User: A strand phenylalanine, with binder side chains gathered around its ring, stands out in this site on glutaconyl-CoA decarboxylase subunit gamma.

The target is: MSDSYKVKVNDSFEFDIEKEHAVQLDAVTIETNKFHVLHQETPYLAEIVSANFNQKKYTVKVNNNSYTVAIADNLDLLIKEMGFEVGLAKQINAIKAPMPGLILEISVVVGQTVKENEPLLILEAMKMENSFQSPRDGVIKSIAVSKGDAVDKGQLLIEFE

The starting minibinder is: MSEEEMELLLKYQKFFDEYGIKYNWVYDEDGRLRLVPDEKSPGGRRLKLAIWKAILVFELENQ

How is each swap in the binder judged?

Advisor: Each step is compared with the parent sequence, the best design so far. All structures and outcomes here are computed, and none is measured.

User: Is F15→Y something I'd regret ordering?

Advisor: Probably; predicted binding gets far worse. The binder's F15, in helix 1, rests against target F13, but tyrosine leaves no reliable bound structure. Its hydroxyl may be hard to accommodate among these nonpolar side chains.

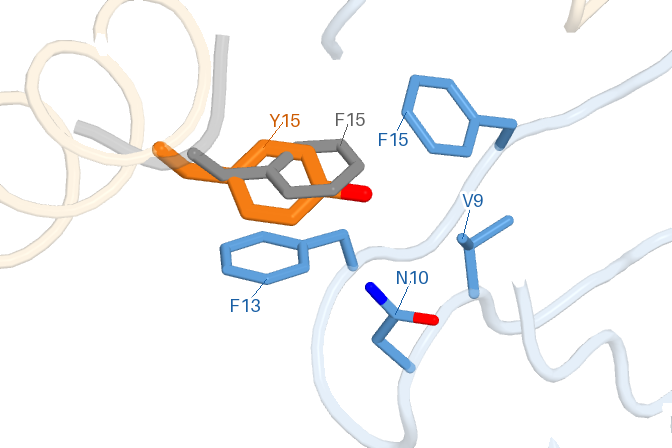
F15→Y overlaid on the parent's pose, with the old side chain gray, the new one orange, and target V9, N10, F13 and F15 blue. Dashes in these pictures mark polar contacts in a single prediction; the text counts only contacts that most of the models share.

User: In short, what is the expected effect of F15→I?

Advisor: It is expected to diminish binding greatly. The ring that meets target F13 is gone, and the binder cannot be placed with confidence. Isoleucine is also hydrophobic, so shape seems to matter here.

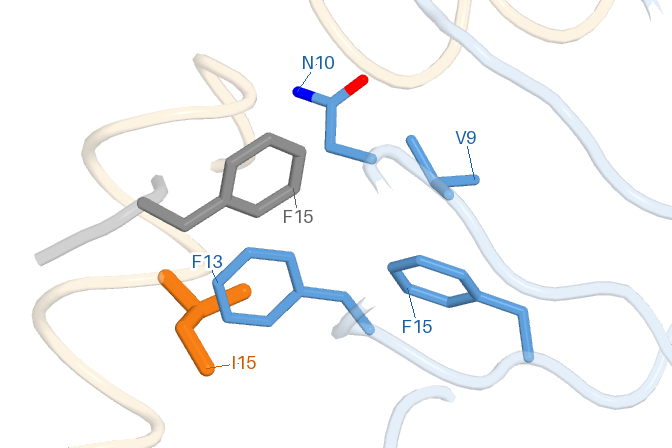
F15→I overlaid on the parent's pose, near target V9, F13 and F15.

User: Does I55→R sacrifice binding strength?

Advisor: Yes, a large loss is predicted. In helix 2, the binder's I55 nestles among target Y5, I17 and I71. Arginine yields no convincing complex, plausibly because it brings a charge into an oily patch.

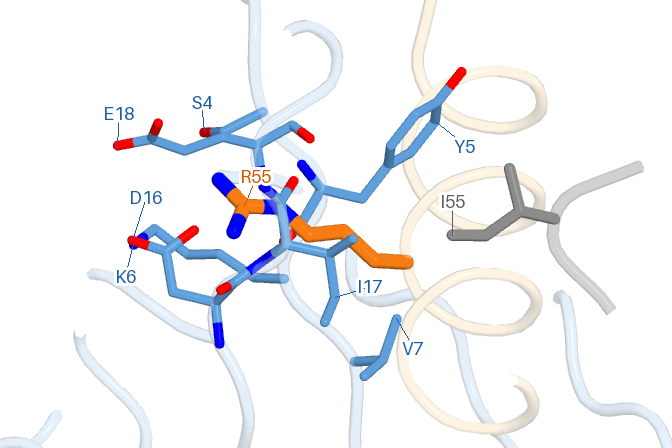
I55→R overlaid on the parent's pose, near target Y5, V7 and I17.

User: What's the verdict on Q13→M, D17→K and L56→R together?

Advisor: Favourable: predicted binding improves, and this becomes the parent sequence. In helix 1, Q13 only grazes target N130, whereas methionine reaches target M99 and M128, a sensible nonpolar match. D17 has no lasting partner, while lysine lies against target M128. In helix 2, arginine gives up L56's contact with target F35.

The binder also shifts, gaining hydrogen bonds to target N130 and S131 and losing one to the backbone of target A97. No single swap can take the credit.

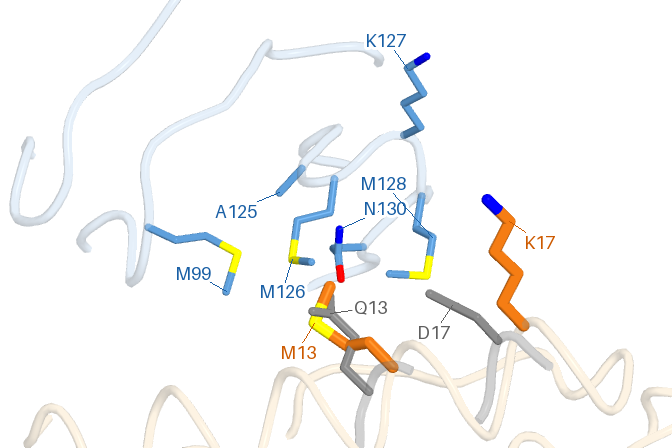
Q13→M and D17→K with target M99, M126, M128 and N130.

User: Would you expect Y23→R to loosen the binder's hold?

Advisor: No, the modelled hold is about the same, and the parent keeps Y23. This strand 1 tyrosine hydrogen-bonds to target N130. Arginine instead touches target M128 and bonds to the backbone of target E129, while its own backbone pairs with target S131. The exchange appears roughly even.

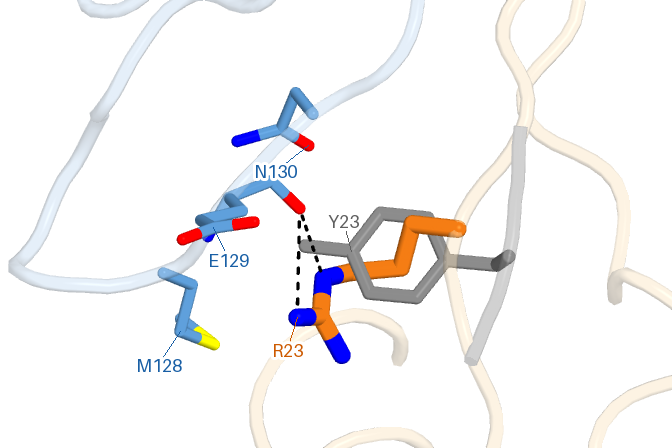
Y23→R with target M128, E129 and N130.

User: Is I51→V expected to increase affinity?

Advisor: No; a decrease is expected. The binder's I51, in helix 2, touches target V7, V9, F15 and I17. Valine, a carbon smaller, misses V9 and probably fills this hydrophobic hollow less well. Helix 1 also loses contacts with target E14 and F15.

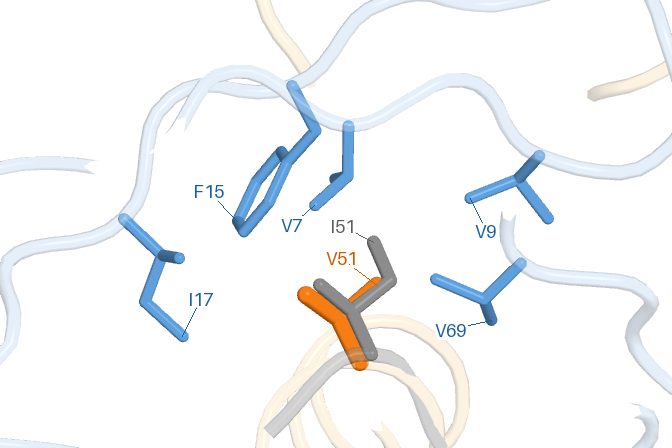
I51→V with target V7, V9, F15 and I17.

User: Would I regret ordering F15→M?

Advisor: Probably; computed binding is far worse. In this parent, the binder's F15 meets target F13 and F15, and methionine keeps only F13. Taken with tyrosine and isoleucine, this suggests a preference for a flat, wholly nonpolar ring.

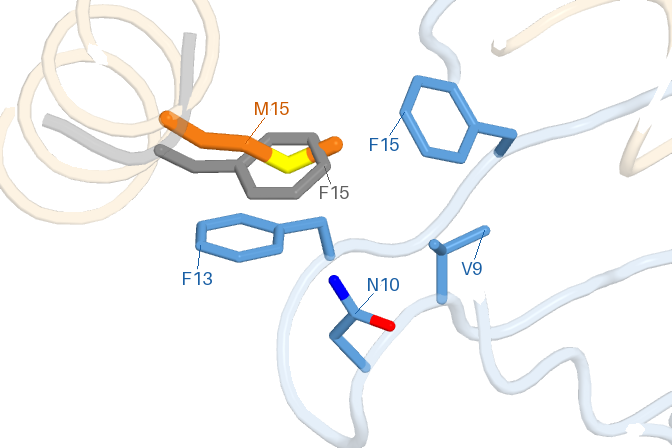
F15→M with target V9, F13 and F15.

User: For my report, what should F16→Q, E29→N and L47→R do together?

Advisor: They are expected to diminish binding sharply. In the parent, F16 leans on target F15, loop residue E29 skims target K90, and L47 in helix 2 sits among target V9, F15 and Y67. The variant has no dependable placement. Making hydrophobic positions polar is a likely cause, though the swaps aren't separated.

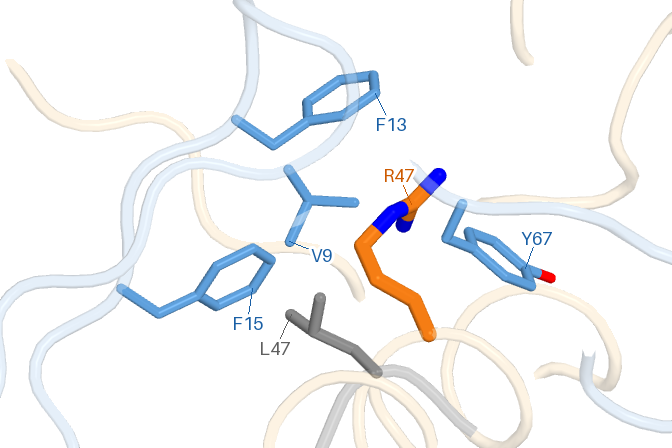
L47→R with target V9, F13, F15 and Y67.

User: Does combining L10→F, L47→H and I55→F sacrifice strength?

Advisor: Yes, predicted strength falls steeply. The parent's L10, in helix 1, touches target M126, while L47 and I55 cover hydrophobic surface including target F15 and I17. No credible complex emerges. Rigid rings may fit poorly where branched chains sat, but the blame can't be assigned to one.

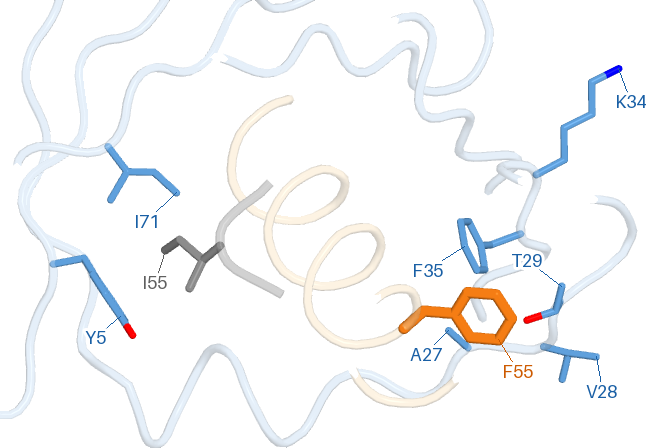
I55→F overlaid on the parent's pose, with target Y5, F35 and I71.

User: What's the verdict on V57→E?

Advisor: Favourable: modelled binding improves, and the swap is carried forward. In helix 2, valine contacts target I48, F53 and Y58. Glutamate keeps I48 and Y58, presumably through its carbon stem, while the binder's F58 picks up target F53. No new salt bridge or hydrogen bond appears, so the contacts don't clearly explain the gain.

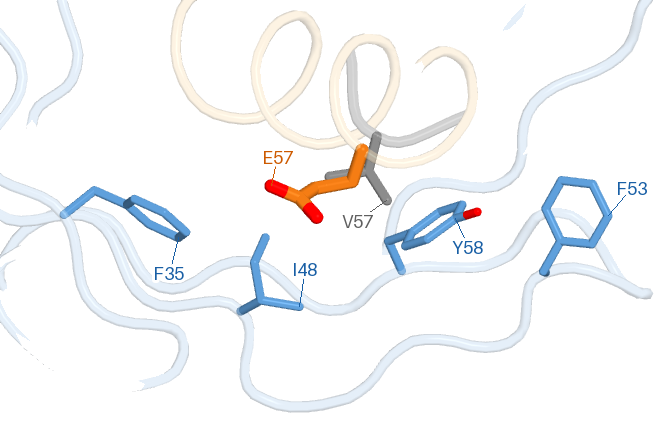
V57→E with target F35, I48, F53 and Y58.

User: Would you expect R56→G to loosen the hold?

Advisor: No, the predicted hold is essentially unchanged, and the parent keeps arginine. The binder's R56 only brushes target A22 and L25, and glycine makes no persistent contact, so this side chain seems to contribute little.

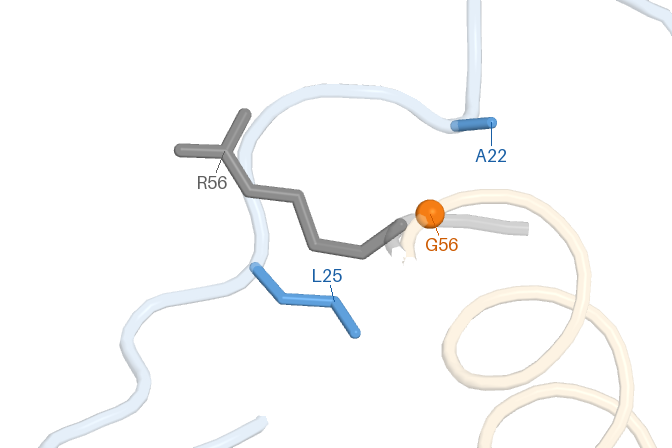
R56→G with target A22 and L25.

User: Is A54→L expected to increase affinity?

Advisor: No; a large decrease is expected. The binder's A54 tucks its methyl against target Y58 and V69, and leucine leaves the binding mode uncertain. There is probably too little room beneath helix 2.

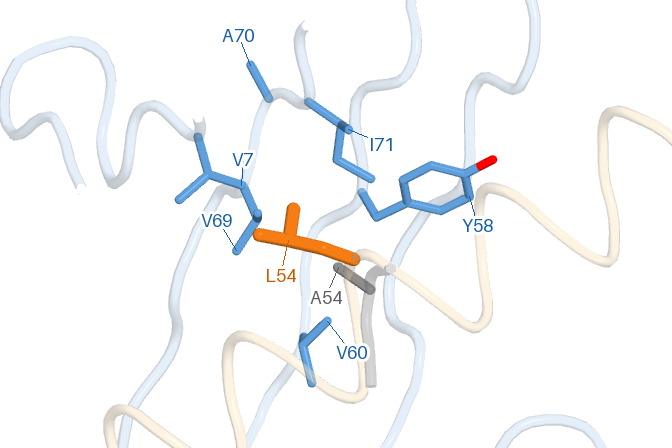
A54→L overlaid on the parent's pose, near target Y58, V60 and V69.

User: Would I regret ordering M13→Y with L47→W and I51→W?

Advisor: Probably; predicted binding is much worse. The parent's M13 touches target M128, and its L47 and I51 share target V9 and F15. The variant finds no trustworthy fit. The tryptophans may overcrowd the core, although this step isolates none of the swaps.

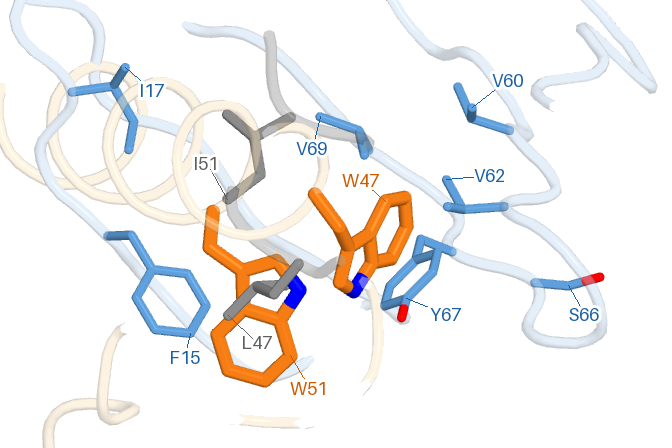
I51→W and L47→W overlaid on the parent's pose, near target F15, I17 and Y67.

User: Briefly, what is the expected effect of K53→M?

Advisor: It is expected to enhance binding, and it joins the parent sequence. In helix 2, lysine lies against target F35, I48 and V60. Methionine keeps these and adds target L25 and A46. It likely offers similar reach without the cost of burying a charge.

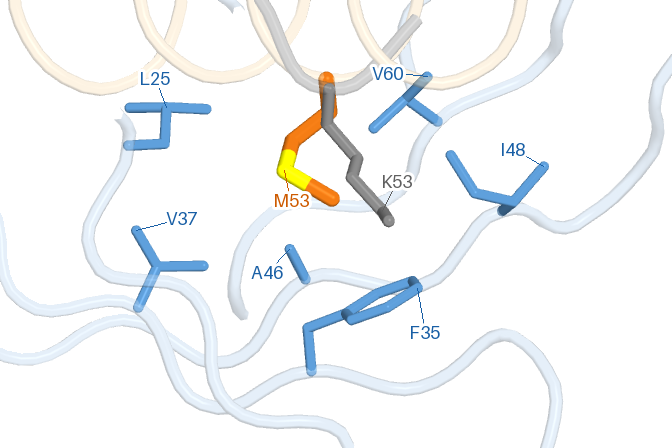
K53→M with target L25, F35, A46, I48 and V60.

User: Do M13→L, I21→E and A54→I together sacrifice strength?

Advisor: Yes, the computed loss is large. The parent's M13 now meets target M99, A125 and M126, its loop residue I21 hardly reaches target M128, and its A54 faces target Y58 and V69. The variant cannot be positioned reliably. Crowding at 54 would match the A54→L result, but the other swaps may contribute.

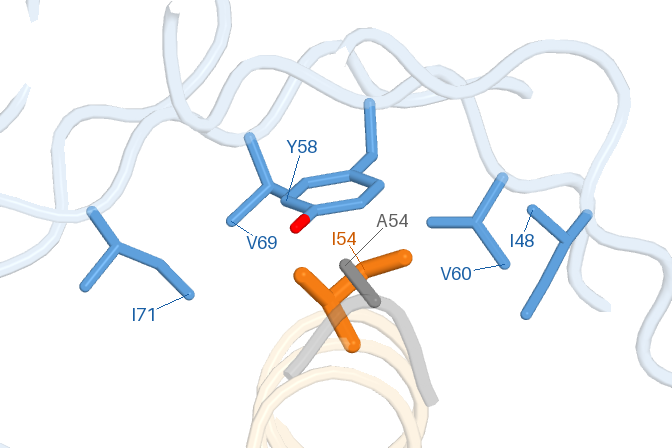
A54→I with target Y58, V60 and V69.

User: Would you expect Y23→M to loosen the hold?

Advisor: Yes, it is predicted to loosen. The binder's Y23 touches target M128 and hydrogen-bonds to target N130, while methionine retains only M128. Since arginine holds level in an earlier parent with different hydrogen bonds, polar bonding seems useful here.

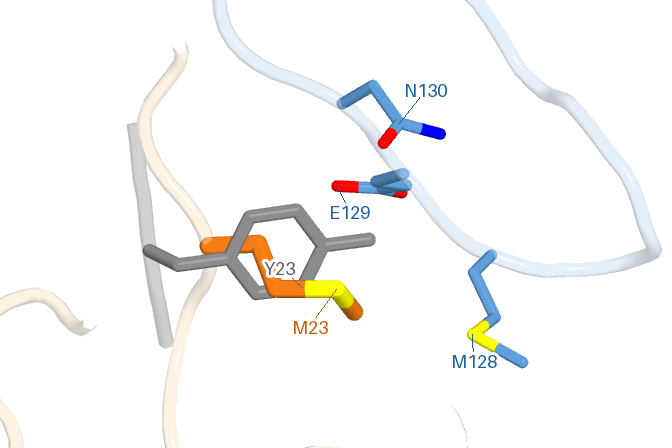
Y23→M with target M128, E129 and N130.

User: Which design comes out best overall?

Advisor: The one carrying Q13→M, D17→K, K53→M, L56→R and V57→E, which is predicted to bind far better than the start, with a confidently modelled interface.

Its sequence is: MSEEEMELLLKYMKFFKEYGIKYNWVYDEDGRLRLVPDEKSPGGRRLKLAIWMAIREFELENQ

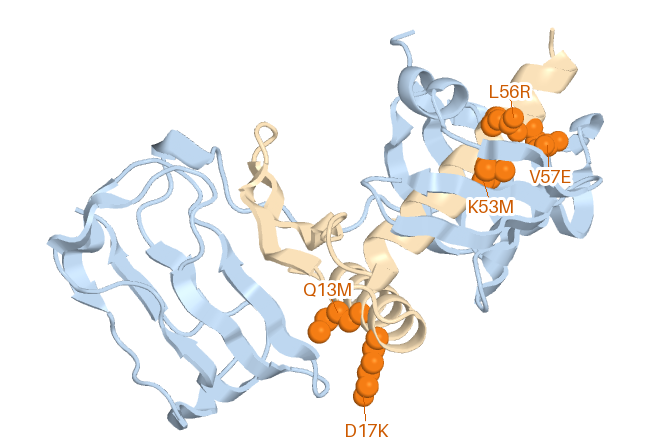
The final complex, with the target pale blue, the binder pale orange and the changed side chains as orange spheres.

User: What does this target want from a binder?

Advisor: The predictions favor a closely fitted hydrophobic face on helix 2: leucine at 47 and isoleucine at 51 around target F15, alanine at 54, isoleucine at 55, and methionine over lysine at 53. Glutamate beats valine at 57, while 56 seems permissive. Elsewhere on the binder they favor phenylalanine at 15, a hydrogen-bonding side chain at 23, and M13 and K17 beside the target's methionines, though that pair is supported only together with R56.

They argue against enlarging 54, trimming 51, replacing the ring at 15, or bringing charges or bulky rings into the core formed by binder positions 47, 51 and 55.